Client: My target is ribosomal-protein-alanine N-acetyltransferase from Actinomycetota: MGYGEIMSVVLEPMAGRHVDAVSAIDSRCFSRPWSAAQWRTELTAADRTHLVARDSDQVVAHAGTLRVLDELHVTTVAVDPDHEGKGHGTRLCIELLRLGIAAGATAATLEVRAQAHRTQRLYSRLGFAPAGIRSRYYDRPTDDAVIMWLHDLDSPEIVERLDRVAAELLPISDGAAS

My starting design is a 75-residue minibinder: SKSKLEDYEFKSDPMDDRYAMILISVLKKYMKKIEENPGLKEKYKKEIKEFFESDLKNPVLKEVIEKVLEELEEV

Predicted complex (target, then binder):
Amino acid sequence: MGYGEIMSVVLEPMAGRHVDAVSAIDSRCFSRPWSAAQWRTELTAADRTHLVARDSDQVVAHAGTLRVLDELHVTTVAVDPDHEGKGHGTRLCIELLRLGIAAGATAATLEVRAQAHRTQRLYSRLGFAPAGIRSRYYDRPTDDAVIMWLHDLDSPEIVERLDRVAAELLPISDGAAS
Amino acid sequence: SKSKLEDYEFKSDPMDDRYAMILISVLKKYMKKIEENPGLKEKYKKEIKEFFESDLKNPVLKEVIEKVLEELEEV
Repeated sequence: MGYGEIMSVVLEPMAGRHVDAVSAIDSRCFSRPWSAAQWRTELTAADRTHLVARDSDQVVAHAGTLRVLDELHVTTVAVDPDHEGKGHGTRLCIELLRLGIAAGATAATLEVRAQAHRTQRLYSRLGFAPAGIRSRYYDRPTDDAVIMWLHDLDSPEIVERLDRVAAELLPISDGAAS
Repeated sequence: SKSKLEDYEFKSDPMDDRYAMILISVLKKYMKKIEENPGLKEKYKKEIKEFFESDLKNPVLKEVIEKVLEELEEV
């Protein structure tokens, strides 16, 4: 009786082969989803980093950043609604922040719906703090955007925080069997 | 009196609008820095132009980048 295969989650760079799945996730997550054509253009542009989280052959989440000078802008985080609550978004954000630090970023920022309290708590765990509001930025439903900043991104304190939060996530891939 | 970037009409393409808003936000940060240290204007203009060189192929981002640089020239 052999040991059964364990499905694992892999973080990998977004590529053209992922675009249809990414676009499908966006359609479930956002009122104004990016089109497949927009995604193909995005993949050819400089200073963007886009990752997917893949469970076997299924893309279950994606996230991305745009680095502008020394600032890392988190431009999108989307988790397939059927795969929420498994740490995919947090895991993607941590990896993107690590890659941004390696690329020279010293701060990170994002915008999040004011009513998305769970998402804001996720970003607060990573060290982001509220810094401003854009009134009526989102629609369907109408909502403000909270601007959040993570300063001193490359400091030892933030690097250690990212490691601690990553260690708090449930194991995936080869470690999940234990 | 009013900045040309305040008149910018965002297109319906959500990706282009998001990046345009990021560029406008970065411009505002750099104008504040220039107010605090006016000698850095040419440094920041060069940094913005070099950093977004590849984005000049996108007509919407090109327009916003050019307006950002024009705004910096007026400071």

How does it sit?

Consultant: Every structure and binding outcome here is computed rather than measured. The binder's first helix supplies most of the interface. Its M15 rests against target W34 and W39, its R18 reaches target T75, and its Y19 hydrogen-bonds to target E42. Farther along, binder I22, V26 and Y30 cover target L66, V68 and L69. From the second helix, D55 forms a salt bridge with target R48.

Client: Binder M15 touches those two tryptophans, and binder I22 touches target L66 and H73. Where is a mutant with M15->I and I22->T predicted to land relative to the start?

Consultant: Below it, so the start remains the incumbent. No reliable pose emerges to show new contacts. Both replacements branch near the backbone and may fit poorly, but neither can be blamed individually.

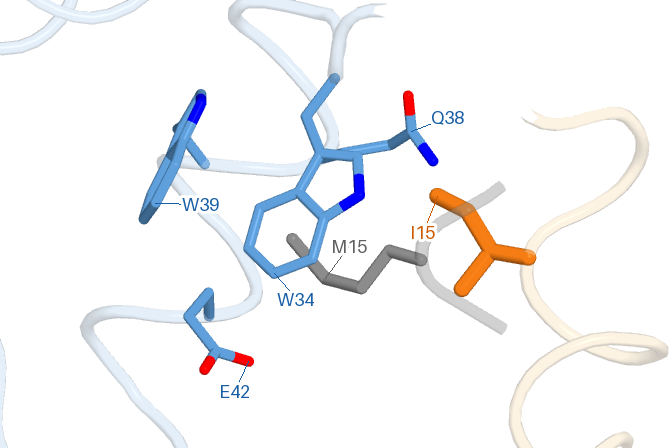
M15->I laid onto the earlier pose near target W34 and W39, with the old side chain gray, the new one orange and target residues blue. Here and below, any dashes link polar atoms that lie close in one sampled model; the text follows the consensus of the predictions, so the two can differ.

Client: Binder D16, in the first helix, has no steady contact. Does the D16->T mutant hold the target more tightly in the predictions?

Consultant: Seemingly yes, by a wide margin, and it becomes the incumbent. T16 hydrogen-bonds to target W34 and the pose shifts. The backbones of binder K11 and S12 now bond to target R32, and binder M15 reaches target T75. A small, uncharged polar group probably helps this segment settle.

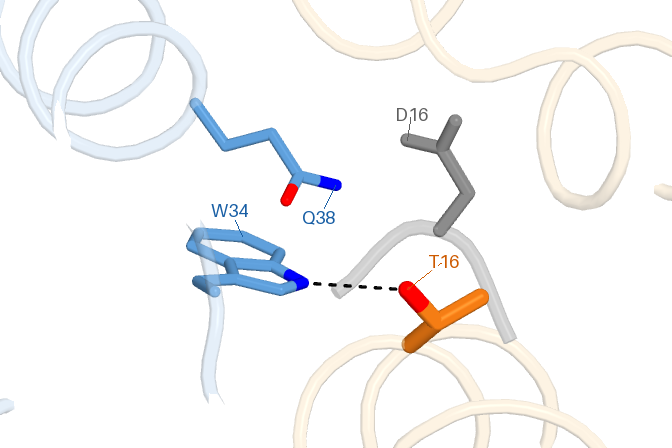
D16->T beside target W34 and Q38.

Client: Binder T16 now has that bond to target W34. Does T16->L show enhanced predicted affinity over the incumbent?

Consultant: No, greatly diminished, so T16 stays. Leucine only grazes W34, the pose shifts, and binder M15, Y19 and K29 each lose some packing. It cannot form the side-chain hydrogen bond and may be too bulky here.

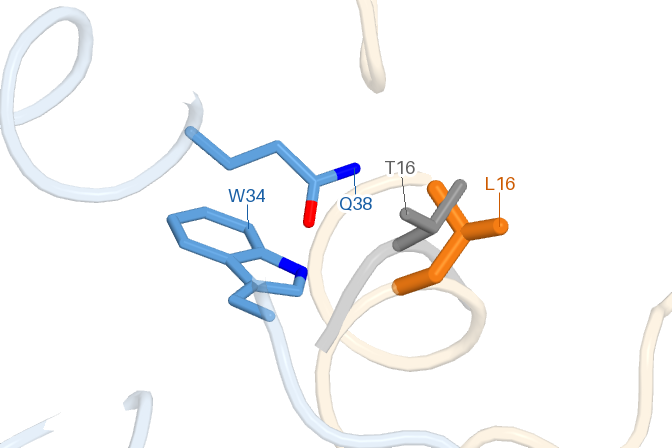
T16->L beside target W34 and Q38.

Client: In the binder's second helix, F51 lies against target D47 and V68, with a backbone bond to target R48. Is F51->S bad news for predicted binding?

Consultant: No, it's good news, and the change is kept. Serine retains the backbone bond and hydrogen-bonds to target D47. Binder P14 gains target F30, though some contacts with target Y137 and L69 go. A smaller side chain may let this helix sit more comfortably.

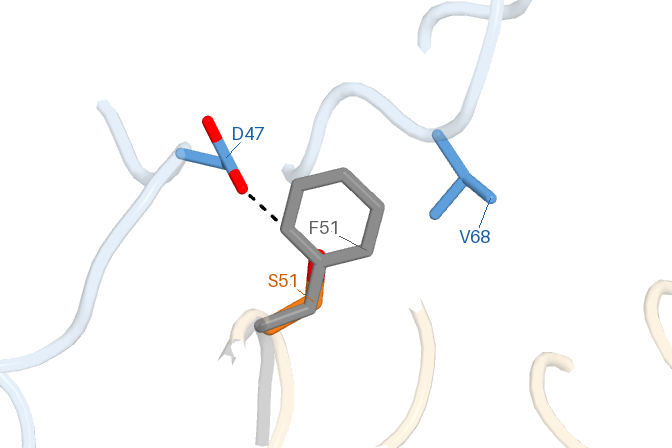
F51->S near target D47 and V68.

Client: Binder E47, on the same helix, just brushes target L69. Should I expect E47->V to leave binding intact, or alter it?

Consultant: Expect it to alter binding for the better, making this the incumbent. Valine nestles against L69, and binder F10 picks up target Y137. A nonpolar side chain is plausibly a better neighbour for leucine than a carboxylate is.

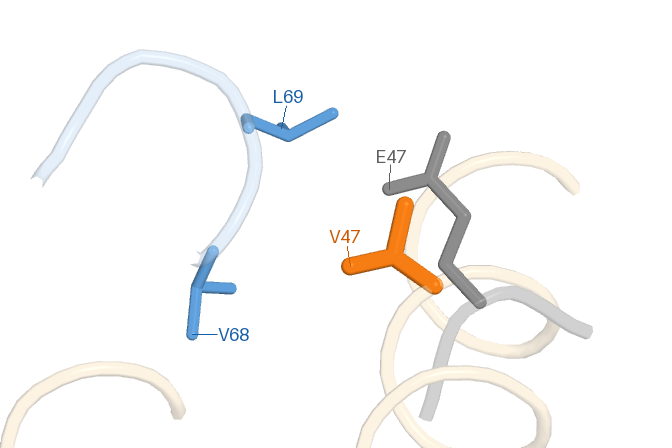
E47->V near target V68 and L69.

Client: Back on the first helix, binder D17 hardly reaches target Y137. Hypothetically, would D17->W make binding worse or better?

Consultant: Neither, as modelled, so the incumbent stands. Tryptophan lies against target Y137 and Y138, while binder K11 loses its backbone bond to target R32. The gain and loss may cancel.

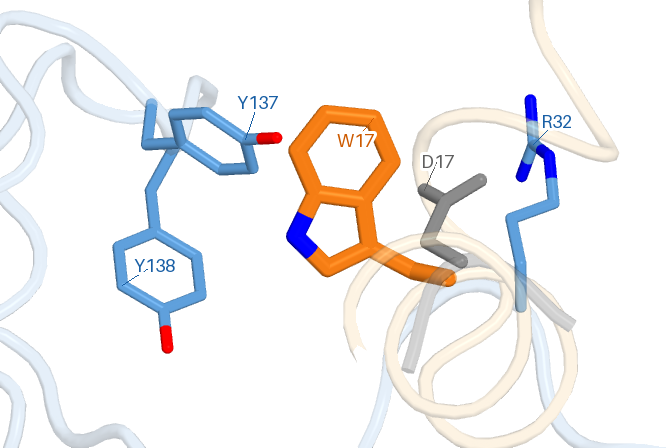
D17->W with target R32, Y137 and Y138.

Client: Binder K57, in the second helix, skims target T41. Where is K57->S predicted to land relative to the incumbent?

Consultant: On par, and it is not kept. Serine makes similarly faint contact with T41, suggesting a peripheral position. Binder S51 loses its bond to target D47 at no evident cost.

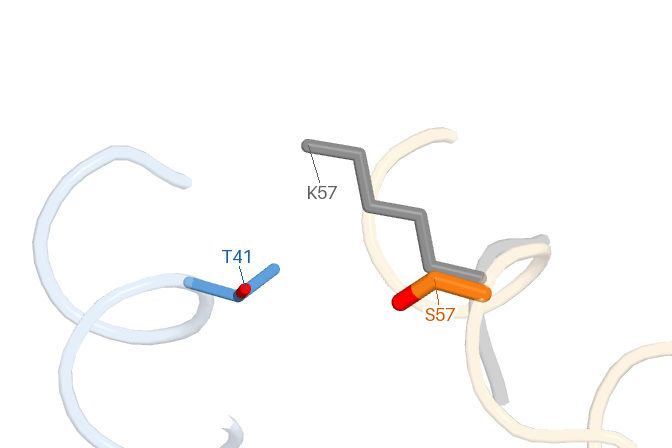
K57->S beside target T41.

Client: Binder D17 grazes target Y137, while binder M21, a turn along, leans on target R134 and Y137. Does a mutant with D17->N and M21->G hold on more tightly?

Consultant: Seemingly yes, by prediction, and both changes carry forward. N17 rests against Y137 and makes a backbone hydrogen bond to it, G21 makes one to R134, and binder F10 also reaches R134. Removing methionine's bulk may allow a closer approach, though this mutant alone cannot divide the credit.

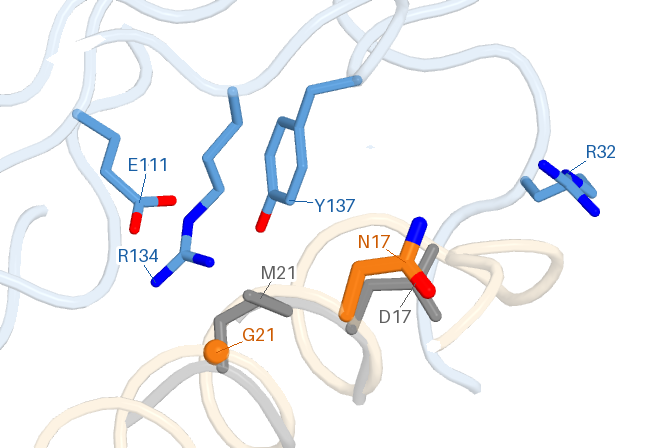
D17->N and M21->G with target R32, E111, R134 and Y137.

Client: Binder S51 currently has just its backbone bond to target R48. Does S51->A show enhanced computed affinity?

Consultant: No, comparable, so serine stays. Alanine makes the same backbone bond, which suggests that small size matters more here than the hydroxyl.

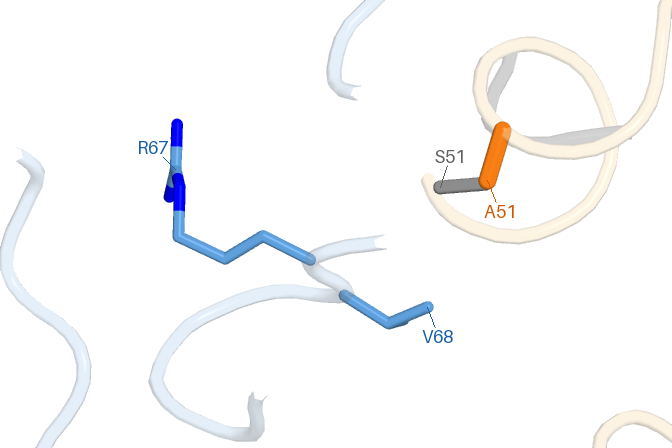
S51->A near target R67 and V68.

Client: Binder K57 still only skims target T41. Is K57->Q bad news for binding?

Consultant: It is predicted to be neither good nor bad, and lysine remains. Glutamine scarcely meets T41 either. With lysine, serine and glutamine faring alike, length and charge seem to matter little here.

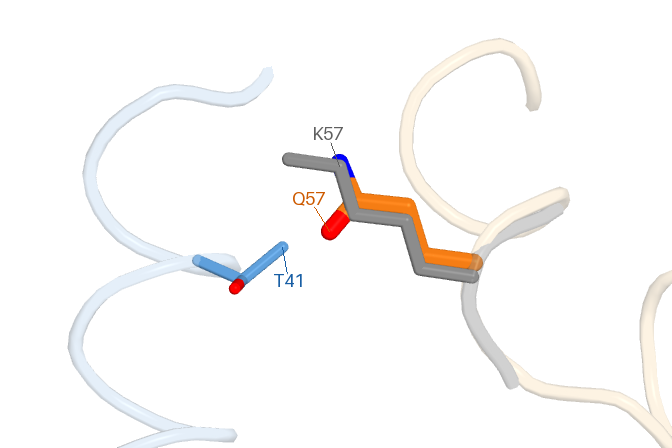
K57->Q beside target T41.

Client: Binder P14 begins the first helix, against target F30 and R32. Should I expect P14->D to leave binding intact?

Consultant: Expect it to worsen, so proline stays. Aspartate keeps touching R32 and bonds to it backbone to backbone, but gives up F30. Binder S12 loses its bond to target R32, and binder R18 its bond to target T109. Proline's rigid, nonpolar ring probably suits the aromatic F30 and steadies this segment.

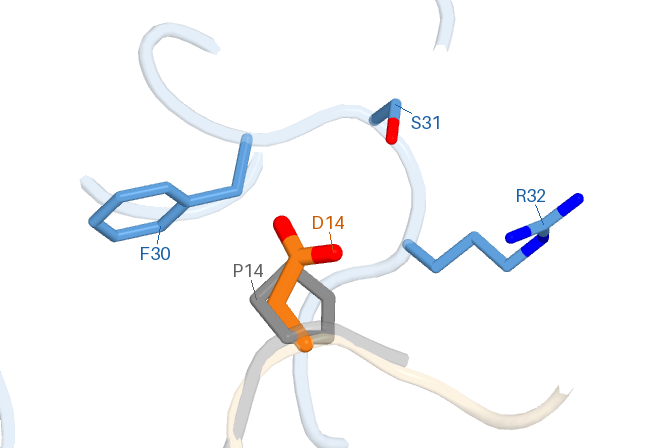
P14->D with target F30, S31 and R32.

Client: Binder loop residue D13 touches target R32 and hydrogen-bonds to target W34. Binder Y19 sits among target W34, L66 and T75, bonding to target E42 and R48. Would D13->W together with Y19->D make binding worse or better?

Consultant: Far worse in the predictions, and neither is kept. W13 retains only R32, and D19 barely reaches R48. Binder P14 and M15 lose packing, despite some new contacts farther away. A carboxylate near target E42 may be repelled, and losing the bond to W34 may hurt too, but the effects are not separated.

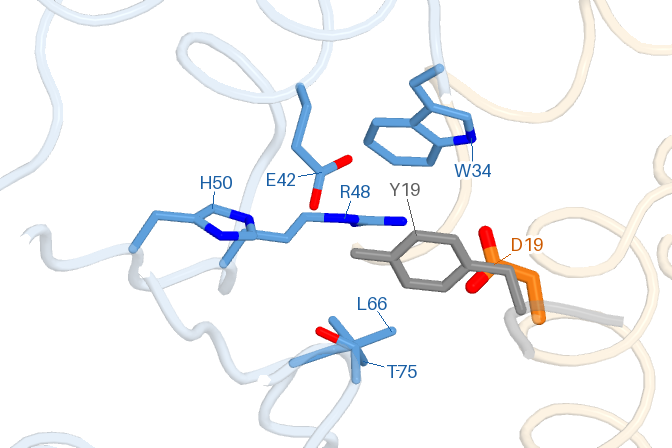
Y19->D among target W34, E42, R48, L66 and T75.

Client: Binder V26, in the first helix, now lightly brushes target E71 and H73. Where does V26->L land against the incumbent?

Consultant: On par, as computed, so valine stays. Leucine reaches target V68 and binder S25 bonds to target R134, but binder I22 loses target L66. Contact seems to be redistributed without net benefit.

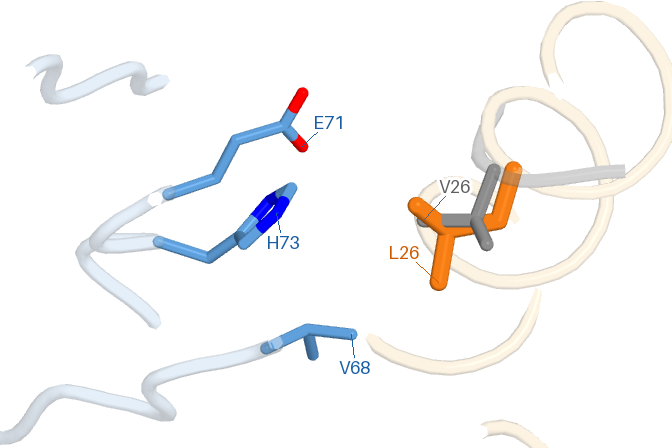
V26->L near target V68, E71 and H73.

Client: Binder Y19 has that broad packing, plus its bonds to target E42 and R48. Does the Y19->L mutant hold on more tightly?

Consultant: Seemingly not; its predicted grip stays similar, and tyrosine is retained. Leucine keeps only target W34, while binder S51 bonds to target D47 and binder F52 meets target V68. Tyrosine's hydrogen bonds appear dispensable, perhaps because nonpolar contact with W34 suffices or the second helix compensates.

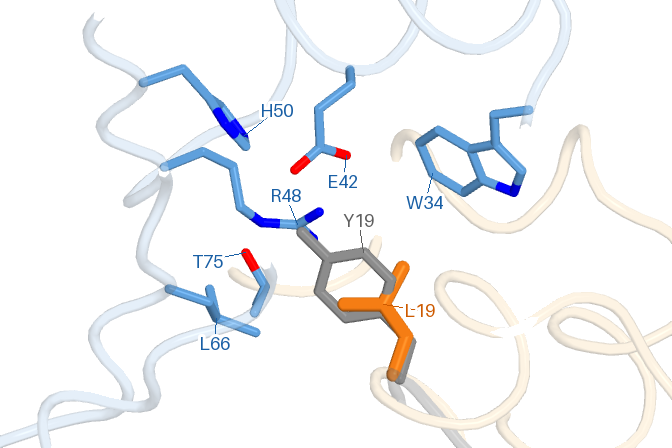
Y19->L among target W34, E42, R48, L66 and T75.

Client: Binder N17 has packing and a backbone bond with target Y137. Does going back, with N17->D, enhance predicted affinity?

Consultant: No, it is comparable, and N17 stays. Aspartate now makes the same contacts with Y137. Since this mutant still carries G21, it points to M21->G as the useful half of the earlier pair.

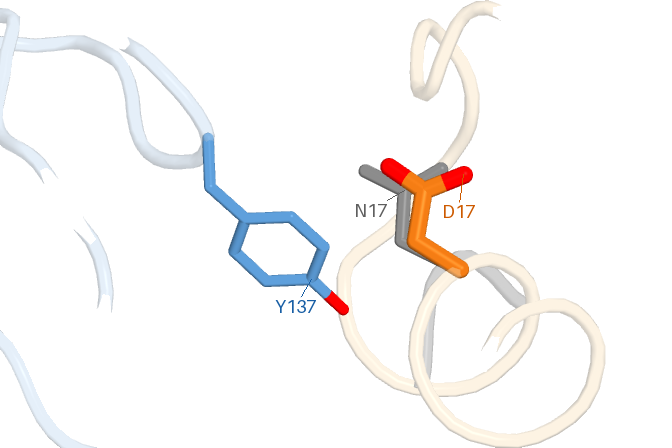
N17->D beside target Y137.

Client: Binder Y30, late in the first helix, rests on target L69. Is Y30->M bad news for binding?

Consultant: Neither good nor bad, as modelled, so the incumbent holds. Methionine only grazes target V68 and L69, but binder V26 and F52 gain packing against V68, which may offset the loss.

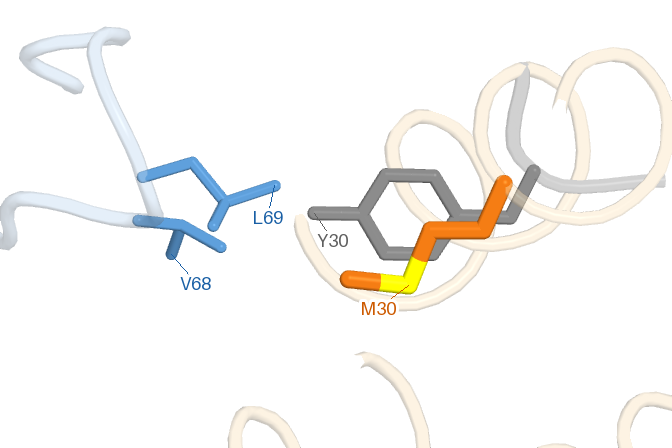
Y30->M near target V68 and L69.

Client: Binder R18 forms a salt bridge with target E111, touches target T75 and bonds to the backbones of target V74 and T109. Should I expect R18->W to leave binding intact?

Consultant: Expect it to weaken, so arginine stays. Tryptophan lies along target V74, T75 and T76 and bonds to the backbones of the first two, but the links to E111 and T109 vanish. Binder M15 also loses T75. This site probably favors a positive charge over extra aromatic surface.

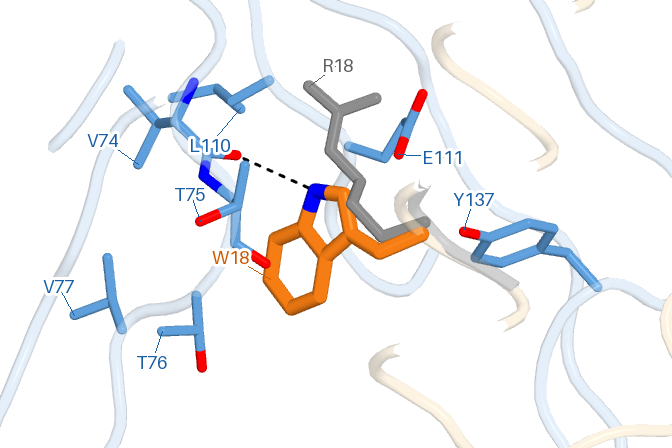
R18->W among target V74, T75, T76, E111 and Y137.

Client: Binder M15 is tucked against target W34, W39, T75 and T76. Hypothetically, would M15->L make binding worse or better?

Consultant: Neither, by prediction, and methionine remains. Leucine keeps all those partners except T76, so it seems to fill this largely nonpolar site adequately.

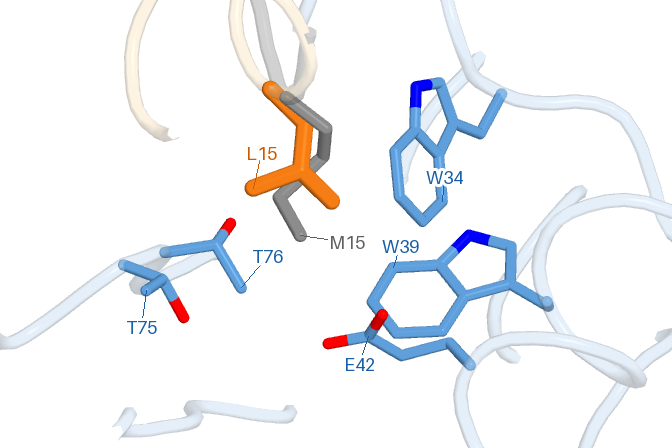
M15->L among target W34, W39, T75 and T76.

Client: Which design is best overall?

Consultant: The one carrying D16->T, D17->N, M21->G, E47->V and F51->S. It is predicted to bind far better than the start, with a confidently modelled interface. Its sequence is: SKSKLEDYEFKSDPMTNRYAGILISVLKKYMKKIEENPGLKEKYKKVIKESFESDLKNPVLKEVIEKVLEELEEV

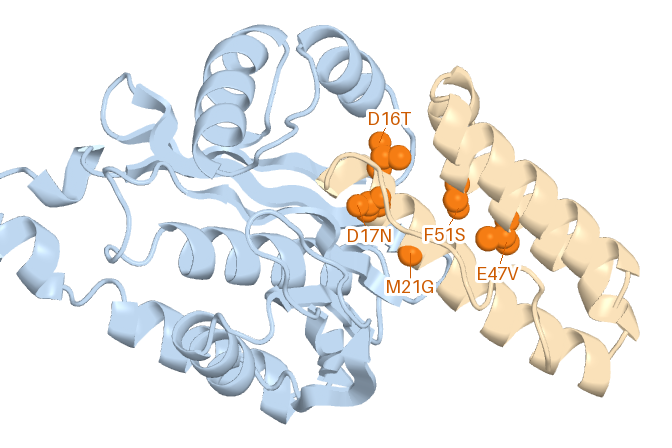
The whole final complex, with the target pale blue, the binder pale orange and the side chains that differ from the start as orange spheres.

Client: What does this target want from a binder?

Consultant: The predictions favor an interface carried by the first helix and the loop before it. On the binder, that means proline at 14 against target F30, methionine or leucine at 15 against target W34 and W39, and a small, polar threonine at 16 bonding to W34. They also favor arginine at 18 for target E111, tyrosine or leucine at 19, and glycine at 21 beside target R134. On the second helix, they prefer a nonpolar valine at 47 against target L69 and a small residue at 51. Binder positions 17, 26, 30 and 57 tolerate the alternatives tried.

They argue against aspartate at binder position 14, aspartate or leucine at 16, and tryptophan at 18. They also disfavor M15->I with I22->T, and D13->W with Y19->D, although those changes are judged only as pairs.